Mutations in a nanobody designed against an Ignisphaera aggregans endonuclease

The target was an endonuclease from Ignisphaera aggregans.

Target sequence: MLYSESVIIERLTKKLLALGYDVYSNFKYMGLEFDVMAIEPSKELQRPLVHIFEVKVRAKSRIIDQIEKRLELADYLYVVVPYRLYPWILKKINNLVGVVIYKNDELFVFKTPIFIGNGHRLLTQITSR

Starting nanobody, numbered sequentially along the chain: QVQLVESGGGLVQAGGSLRLSCAASGYTSDIYAMGWFRQAPGKEREGVAAMNIDNGNTLYADSVKGRFTISRDKGKNTVYLQMDSLKPEDTATYYCAAMLGGTWPRGFTQWGQGTQVTVSS

In silico complex, binder last:
Amino acid sequence: MLYSESVIIERLTKKLLALGYDVYSNFKYMGLEFDVMAIEPSKELQRPLVHIFEVKVRAKSRIIDQIEKRLELADYLYVVVPYRLYPWILKKINNLVGVVIYKNDELFVFKTPIFIGNGHRLLTQITSR
Amino acid sequence: QVQLVESGGGLVQAGGSLRLSCAASGYTSDIYAMGWFRQAPGKEREGVAAMNIDNGNTLYADSVKGRFTISRDKGKNTVYLQMDSLKPEDTATYYCAAMLGGTWPRGFTQWGQGTQVTVSS
């Protein structure tokens, strides 16, 4: 029922790596810390795409503001929550932000993220180096 | 291209049951997960149930846990939603959706047209 953030981060990282993403956990940039950042390889686009996942295991009102600060740095932004927080987070989260549900060692994207297009702002800081 | 067709919706009295079906056709080899979503008038669309097609793992919304069951037919890209102990609050348009494996983080991107479920008191 209760889950630690580290367990969810580990499972998310494993899943993204298996899909071929470059994955960075607990990455720090300009005073922000990102729980999981994944770089989608580009095949037909002008650049790789940046996915940022923020893992939250408690229903705190300031989570929404913290998530929204990352909109300027991502191509896709997600909140990742245990199943029991799903009704609450869905009512509060910005329409652009995807919602990933964690339950029984499985991750589902229950709310599809909308492309933001800001990931270029991080790429020169993390790619190829 | 993936096409999803729902069936089995209708009118039922509270406490009753319905079984929804969703058949996937077209380029179905890339389907990673299938699920059911619903939307009542004036409400946002919400996830109801989902299943990973390869391993059978399931997820349910808290509001339907113990009453609804997602299942699949063996060897086919068809999923079902068995809805028992229906309540008026379950009244909504129910949508089948599919998540493609190569784009997992983008979520459910393929959608059916929806089927109406109405539960009278």
């Amino acid at each position: 029922m209760l889950y630690s953030e580290s367990v969810i981060i580990e499972r998310l990282t494993k899943k993204l790596l298996a899909l071929g993403y470059d994955v960075y956990s607990n990455f720090k940039y300009m005073g922000l810390e990102f729980d999981v950042m994944a770089i989608e390889p580009s095949k037909e686009l002008q650049r790789p795409l940046v996915h940022i996942f923020e893992v939250k295991v408690r229903a705190k009102s300031r989570i929404i503001d913290q998530i929204e600060k990352r909109l300027e740095l991502a191509d896709y932004l997600y909140v990742v929550v245990p199943y029991r927080l799903y009704p609450w987070i869905l009512k509060k989260i910005n329409n652009l932000v995807g919602v990933v549900i964690y339950k029984n060692d499985e991750l589902f994207v229950f709310k599809t993220p909308i492309f933001i297009g800001n990931g270029h702002r991080l790429l020169t800081q993390i790619t190829s180096r | 291209q993936v096409q999803l067709v729902e069936s089995g919706g209708g009118l039922v009295q509270a406490g009753g049951s319905l079984r929804l079906s969703c058949a996937a056709s077209g380029y179905t080899s890339d389907i990673y997960a299938m699920g059911w979503f619903r939307q009542a008038p004036g409400k946002e669309r919400e996830g109801v149930a989902a299943m990973n097609i390869d391993n059978g793992n399931t997820l349910y919304a808290d509001s339907v846990k113990g009453r609804f069951t997602i299942s699949r037919d063996k060897g086919k890209n068809t999923v079902y939603l068995q809805m028992d102990s229906l309540k008026p609050e379950d009244t909504a348009t129910y949508y089948c959706a599919a998540m493609l494996g190569g784009t997992w983080p983008r979520g459910f991107t393929q959608w059916g047209q929806g089927t109406q479920v109405t539960v009278s008191s």

All structures and binding outcomes described here were computed, not measured.

With valine in place of Gly107 in the binder's CDR3, predicted affinity trailed far behind that of the starting design, which remained the template. The glycine had only grazed target Val109 and Thr112, and the mutant could not be placed reliably. The loop may need glycine's small size or backbone flexibility here.

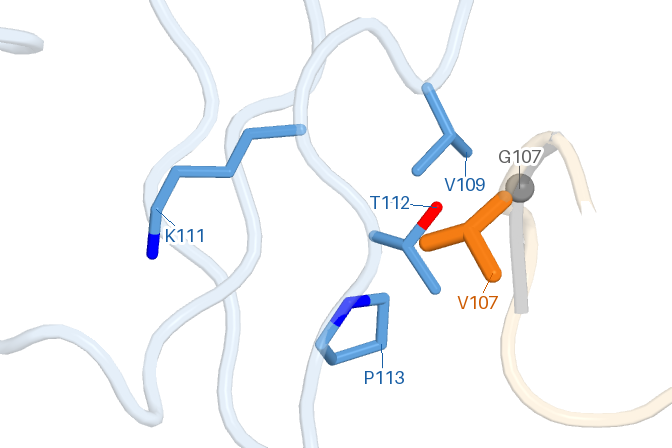
Valine (orange) in place of binder Gly107 (gray), laid onto the template's pose, with target Val109, Lys111, Thr112 and Pro113 in blue. Only one of the repeated predictions is pictured each time, with dashes for its possible hydrogen bonds; the description keeps to bonds found in a majority of the models.

With asparagine in place of Arg106 in CDR3, predicted binding went down sharply. The arginine had formed a salt bridge with target Glu40 and rested against Tyr76, whereas the mutant had no dependable binding mode. A short, neutral amide probably could supply neither the reach nor the charge, and the template was kept.

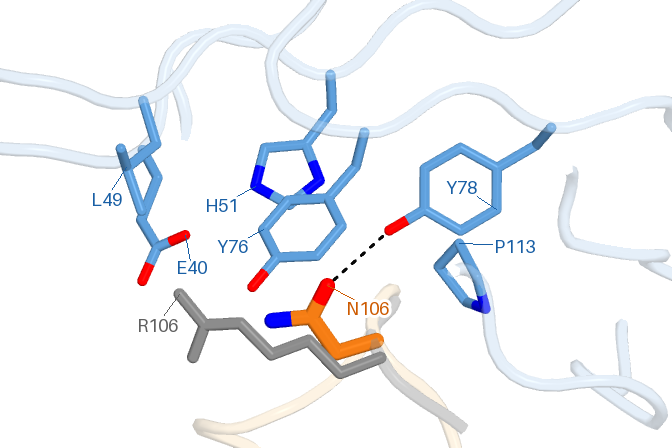
Asparagine in place of binder Arg106, with target Glu40, His51, Tyr76 and Tyr78.

The modelled outcome of leucine in place of Pro105 in CDR3 was a large improvement in target engagement. Leucine kept proline's contacts with target Tyr21 and His51 and its backbone hydrogen bond to Tyr78, but packed against Phe53 instead of Tyr78. Elsewhere, binder Tyr32 gained packing against target Lys15, and binder Phe108 lost a backbone hydrogen bond to target Thr112. The longer hydrophobic side chain probably filled this aromatic patch better. This mutant became the template.

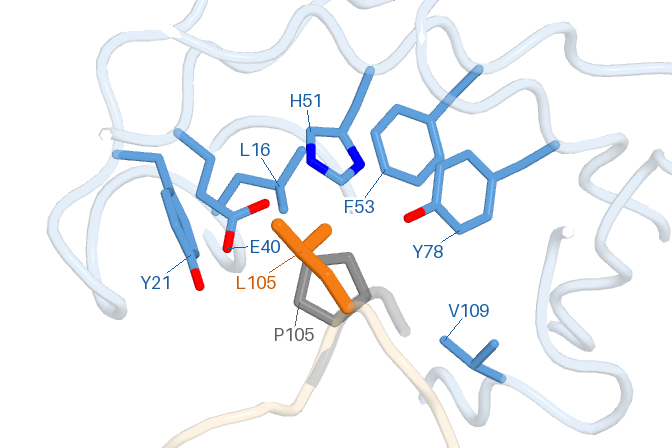
Leucine in place of binder Pro105, with target Tyr21, His51, Phe53 and Tyr78.

For arginine in place of Asn57 in CDR2 and leucine in place of Phe108 in CDR3, binding was expected to fall steeply. The asparagine had hydrogen-bonded to target Glu106, and the phenylalanine had lain against target Phe110. No credible complex emerged, and the loss could not be assigned to either mutation. Neither was retained.

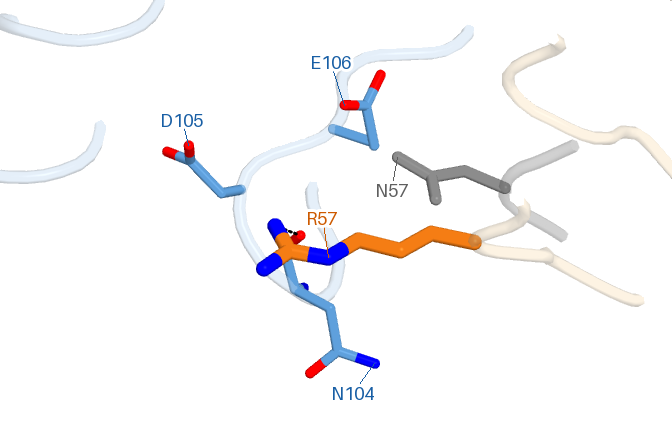
Arginine in place of binder Asn57, with target Asn104, Asp105 and Glu106.

The binder carrying arginine in place of both Asn52 in CDR2 and Gly101 in CDR3 outperformed the template in predicted binding and replaced it. At position 52, a hydrogen bond to target Glu106 became a salt bridge, and the arginine also packed against target Phe108, although it lay near the like charge of Lys15. Position 101 only brushed target Leu19 before and after. Binder Tyr32 lost its packing on target Lys15 and its hydrogen bond to Glu106. The salt bridge was a plausible source of the gain, but neither mutation was tested alone.

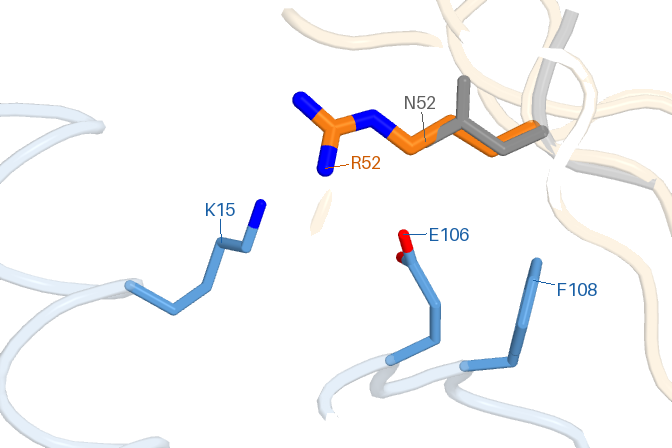
Arginine in place of binder Asn52, with target Lys15, Glu106 and Phe108.

The predicted affinity conferred by phenylalanine in place of Ala33 in CDR1 and lysine in place of Met51 in CDR2 fell far short of the template's, and both were dropped. Like alanine, phenylalanine packed against target Phe108, while lysine lost methionine's marginal contact with that residue. Binder Met99 and Trp104 now reached the same ring, but binder Ala50 left target Phe108 and Phe110, and framework Gly47 lost its backbone hydrogen bond to target Tyr86. The pair may have unseated the nanobody from this aromatic surface.

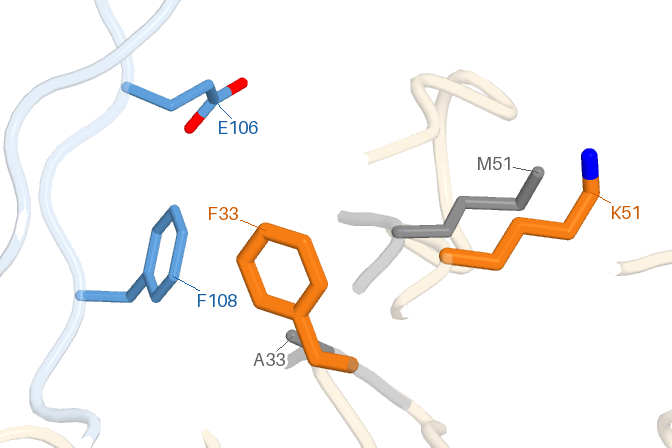
Phenylalanine and lysine in place of binder Ala33 and Met51, with target Glu106 and Phe108.

With methionine in place of Arg52, glutamine in place of Leu105 and phenylalanine in place of Arg106, predicted binding dropped greatly, and the template stood. The mutant had no reliable pose. It removed the charges that paired with target Glu106 and Glu40 and put a polar amide where leucine had met aromatic rings, any of which could have contributed.

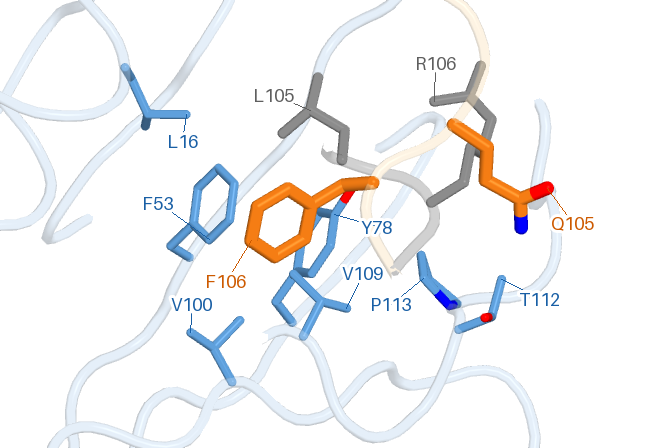
Glutamine and phenylalanine in place of binder Leu105 and Arg106, laid onto the template's pose, with target Phe53, Tyr78 and Thr112.

The computed outcome of tyrosine in place of Ala33, with glycine in place of Thr103 and isoleucine in place of Trp104 in CDR3, was a large loss of engagement. The alanine had touched target Phe108, the threonine had no stable partner, and the tryptophan had spanned target Lys15, Leu16, Leu19, Leu107 and Val109. The mutant could not be positioned with confidence and was discarded.

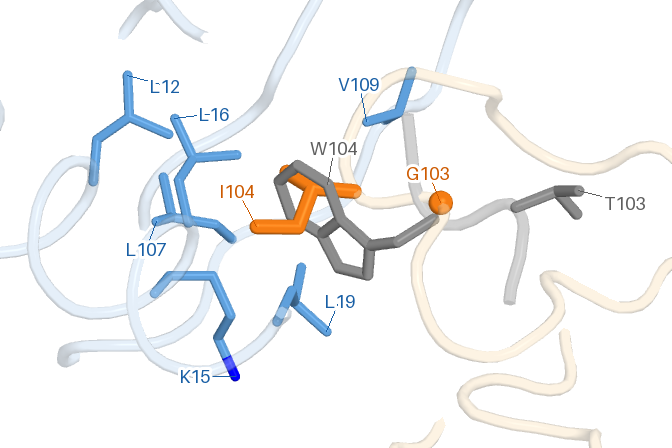
Glycine and isoleucine in place of binder Thr103 and Trp104, laid onto the template's pose, with target Lys15, Leu16 and Leu19.

For just tyrosine in place of Ala33 and isoleucine in place of Trp104, binding was expected to fall far below that of the template, which was kept. The pose was again uncertain, so the preceding loss had not required the mutation at Thr103. Isoleucine may have covered too little of the hydrophobic surface that the broad tryptophan ring had occupied, at least in this background.

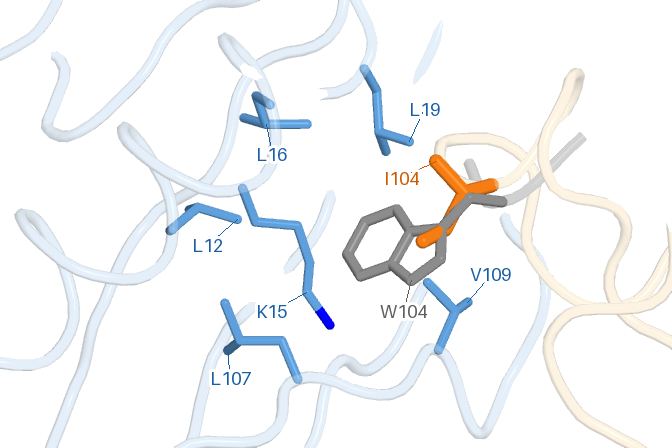
Isoleucine in place of binder Trp104, with target Leu16, Leu19, Leu107 and Val109.

The binder carrying tyrosine in place of Ala33, asparagine in place of Met99 in CDR3 and isoleucine in place of Trp104 outperformed the template in predicted binding and succeeded it. Tyr33 kept the contact with target Phe108, added packing against Glu106 and Leu107, and hydrogen-bonded to Glu106 and the Leu107 backbone. Ile104 retained only target Leu19, and Asn99 gave up methionine's contact with target Val109. Binder Gly47 and Ala61 engaged target Tyr83 as binder Asp62 left it, and binder Arg52 added packing against target Glu106. Only Asn99 distinguished this mutant from the preceding one, so it rescued the other two mutations despite having no steady target contact. It may have made room for the tyrosine or let CDR3 settle differently.

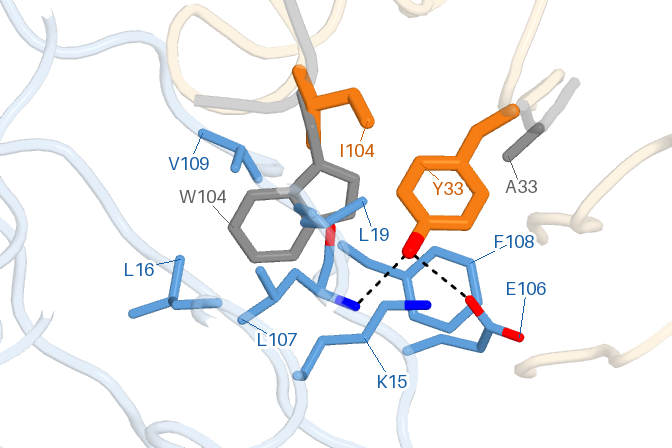
Tyrosine and isoleucine in place of binder Ala33 and Trp104, with target Leu19, Glu106, Leu107 and Phe108.

The predicted affinity conferred by isoleucine in place of binder Phe108 trailed that of the template, and the mutation was not kept. Packing against target Val109 and Phe110 gave way to a backbone hydrogen bond to Thr112. Binder Tyr33 also lost its contacts with target Glu106 and its bond to the Leu107 backbone, bonding to the Val109 backbone instead. The flat ring probably helped to seat the binder along this strand.

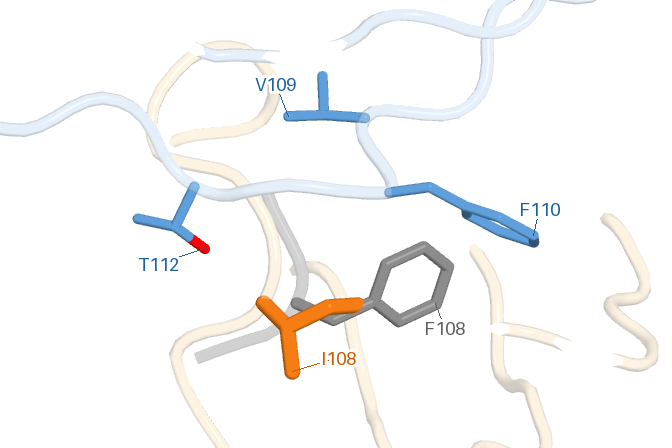
Isoleucine in place of binder Phe108, with target Val109, Phe110 and Thr112.

With proline in place of Leu105, predicted binding went down markedly, so leucine stayed. Proline kept target Tyr21 and Phe53 and added packing on Tyr78, but lost Leu16 and His51. Neighboring Arg106 lost its hydrogen bonds to target Tyr76 and Thr112, and binder Gly47 lost its bond to target Tyr83. Leucine was thus favored in two backgrounds, probably for its greater reach.

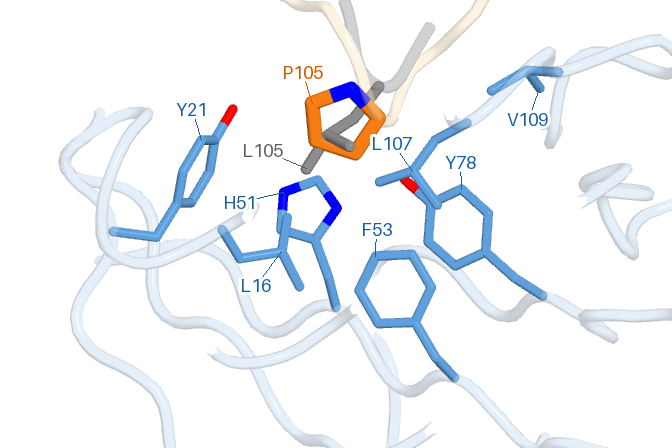
Proline in place of binder Leu105, with target Leu16, Tyr21, His51, Phe53 and Tyr78.

The modelled outcome of alanine in place of Gly107 and tyrosine in place of binder Phe108 was a large loss of engagement, leaving the template unchanged. The glycine had skirted target Val109 and Thr112, and the phenylalanine had packed against target Val109 and Phe110, but the mutant gave no trustworthy pose. There may be little room here for an added methyl or hydroxyl group, although their effects were not separated.

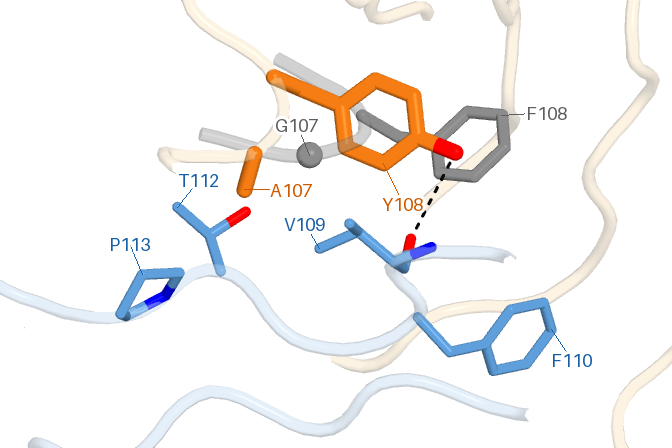
Alanine and tyrosine in place of binder Gly107 and Phe108, with target Val109, Phe110 and Thr112.

For glutamate in place of Thr58 in CDR2 and serine in place of Arg106, binding was expected to fall sharply. The mutant lacked a convincing pose and was set aside. The threonine had scarcely met target Lys103 and Asn104, whereas the arginine had held target Glu40, Tyr76 and Thr112. Losing arginine was the likelier cause, though the glutamate could have contributed.

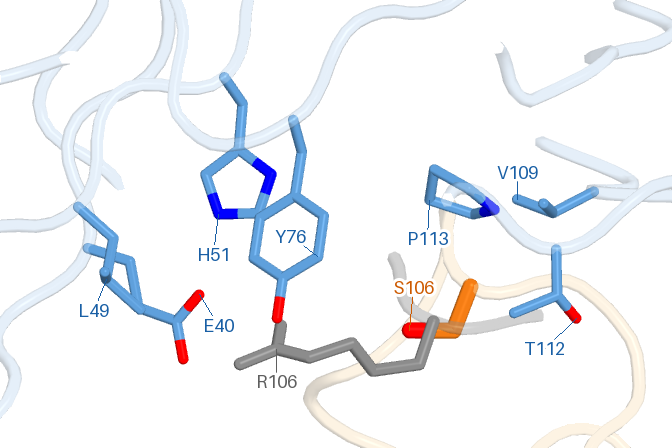
Serine in place of binder Arg106, laid onto the template's pose, with target Glu40, Tyr76 and Thr112.

The binder carrying arginine in place of Tyr33 and histidine in place of Asn57 greatly underperformed the template in predicted binding and was not adopted. Both original residues had hydrogen-bonded to and packed against target Glu106, and the tyrosine had also engaged target Leu107 and Phe108. No reliable complex was obtained, suggesting that extra positive charge could not replace this closely fitted network.

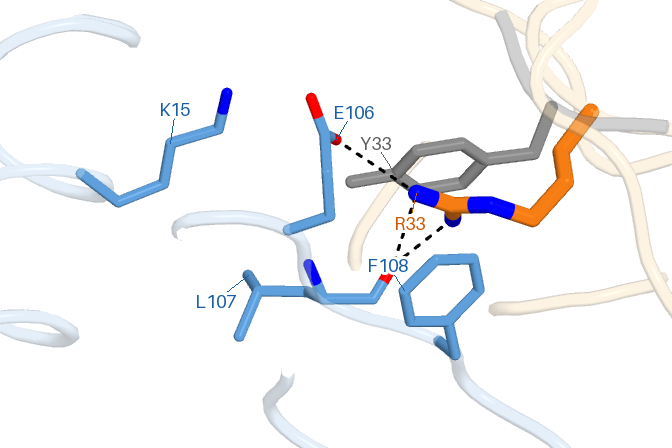
Arginine in place of binder Tyr33, with target Lys15, Glu106, Leu107 and Phe108.

The predicted affinity conferred by glycine in place of Arg106 was far below that of the template, which was retained. Glycine left no side chain to pair with target Glu40 or lie against Tyr76, and the mutant's placement was uncertain. As with asparagine, this single mutation pointed to a need for arginine's length and charge.

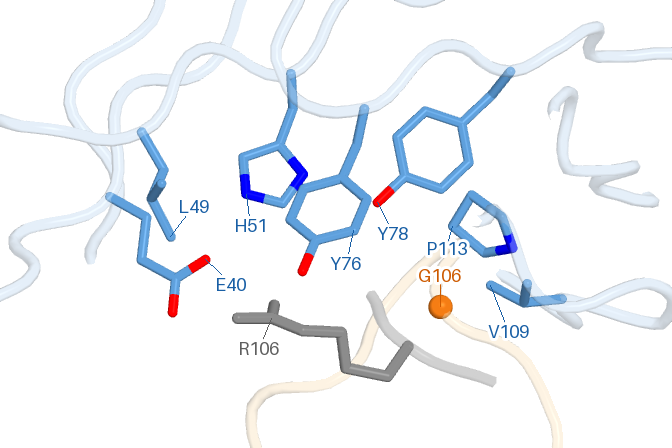
Glycine in place of binder Arg106, laid onto the template's pose, with target Glu40, His51 and Tyr76.

With tyrosine in place of both Leu59 in CDR2 and Arg106, and asparagine in place of Thr109 in CDR3, predicted binding declined steeply. The leucine had nestled among target Tyr83, Ile101, Lys103, Phe108 and Phe110, while the threonine had no lasting contact. The mutant had no dependable pose and was dropped. Loss of the salt bridge to target Glu40 may have sufficed, so the other two mutations could not be judged.

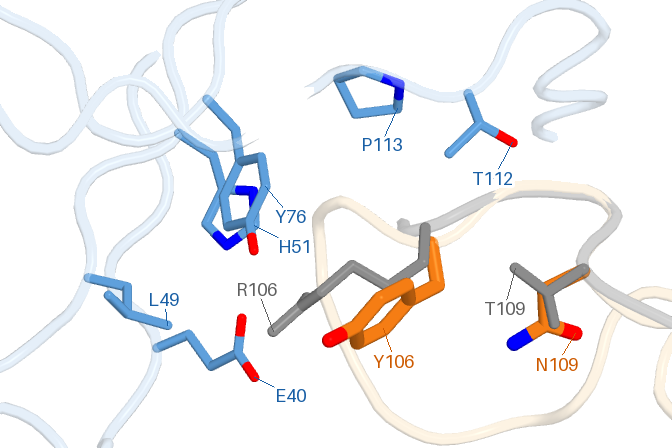
Tyrosine and asparagine in place of binder Arg106 and Thr109, laid onto the template's pose, with target Glu40, Tyr76 and Thr112.

The computed outcome of glutamine in place of Tyr33, glutamate in place of Leu105 and leucine in place of binder Phe108 was a large loss of engagement, and the template stood. The pose shifted. Gln33 kept target Phe108 and bonded to the Val109 backbone but lost Glu106 and Leu107. Glu105 left the aromatic patch and merely grazed target Tyr76, while Leu108 traded target Val109 and Phe110 for glancing contacts. Binder Tyr60 and Asp62 took over from Gly47 in bonding to target Tyr83. Burying a charge at position 105 was probably unfavorable, but all three sites lost packing.

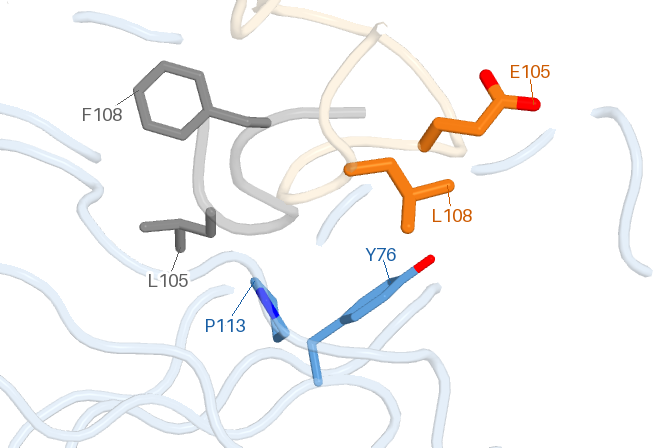
Glutamate and leucine in place of binder Leu105 and Phe108, with the template laid onto the new pose beside target Tyr76 and Pro113.

The best design carried Tyr33, Arg52, Asn99, Arg101, Ile104 and Leu105. Its interface was modelled with confidence, and it was predicted to bind far better than the starting nanobody.

Final sequence: QVQLVESGGGLVQAGGSLRLSCAASGYTSDIYYMGWFRQAPGKEREGVAAMRIDNGNTLYADSVKGRFTISRDKGKNTVYLQMDSLKPEDTATYYCAANLRGTILRGFTQWGQGTQVTVSS

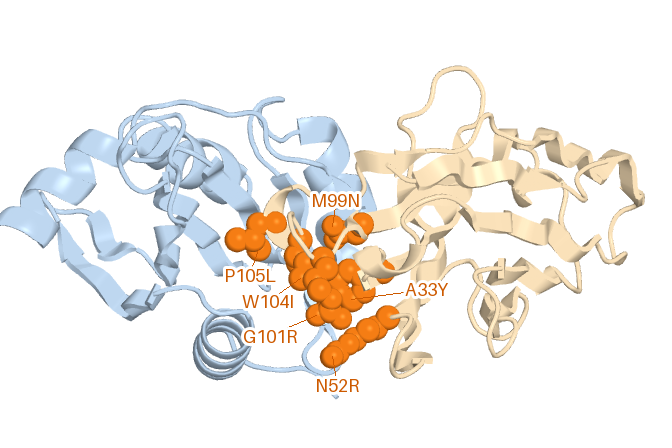
The whole final complex, with the target pale blue, the binder pale orange and the side chains that differ from the start as orange spheres.

Overall, the predictions favored a CDR3 with hydrophobic leucine at 105 against target Leu16, Tyr21, His51 and Phe53, arginine at 106 for target Glu40 and Tyr76, glycine at 107, and phenylalanine at 108 against target Val109 and Phe110. They also favored surrounding target Glu106 with hydrogen-bond donors and a positive charge, supplied by binder Tyr33, Arg52, Asn55 and Asn57. Nonpolar Ala50 and Leu59 of the binder covered target Phe108 and Phe110, although neither was varied alone. Binder Tyr33 and Ile104 were favored as a pair only when accompanied by Asn99. The predictions argued against replacing Arg106, enlarging Gly107, or using proline at 105 or isoleucine at 108. Less directly, from combined mutations, they also disfavored polar side chains at 105 and disruption of the network around target Glu106.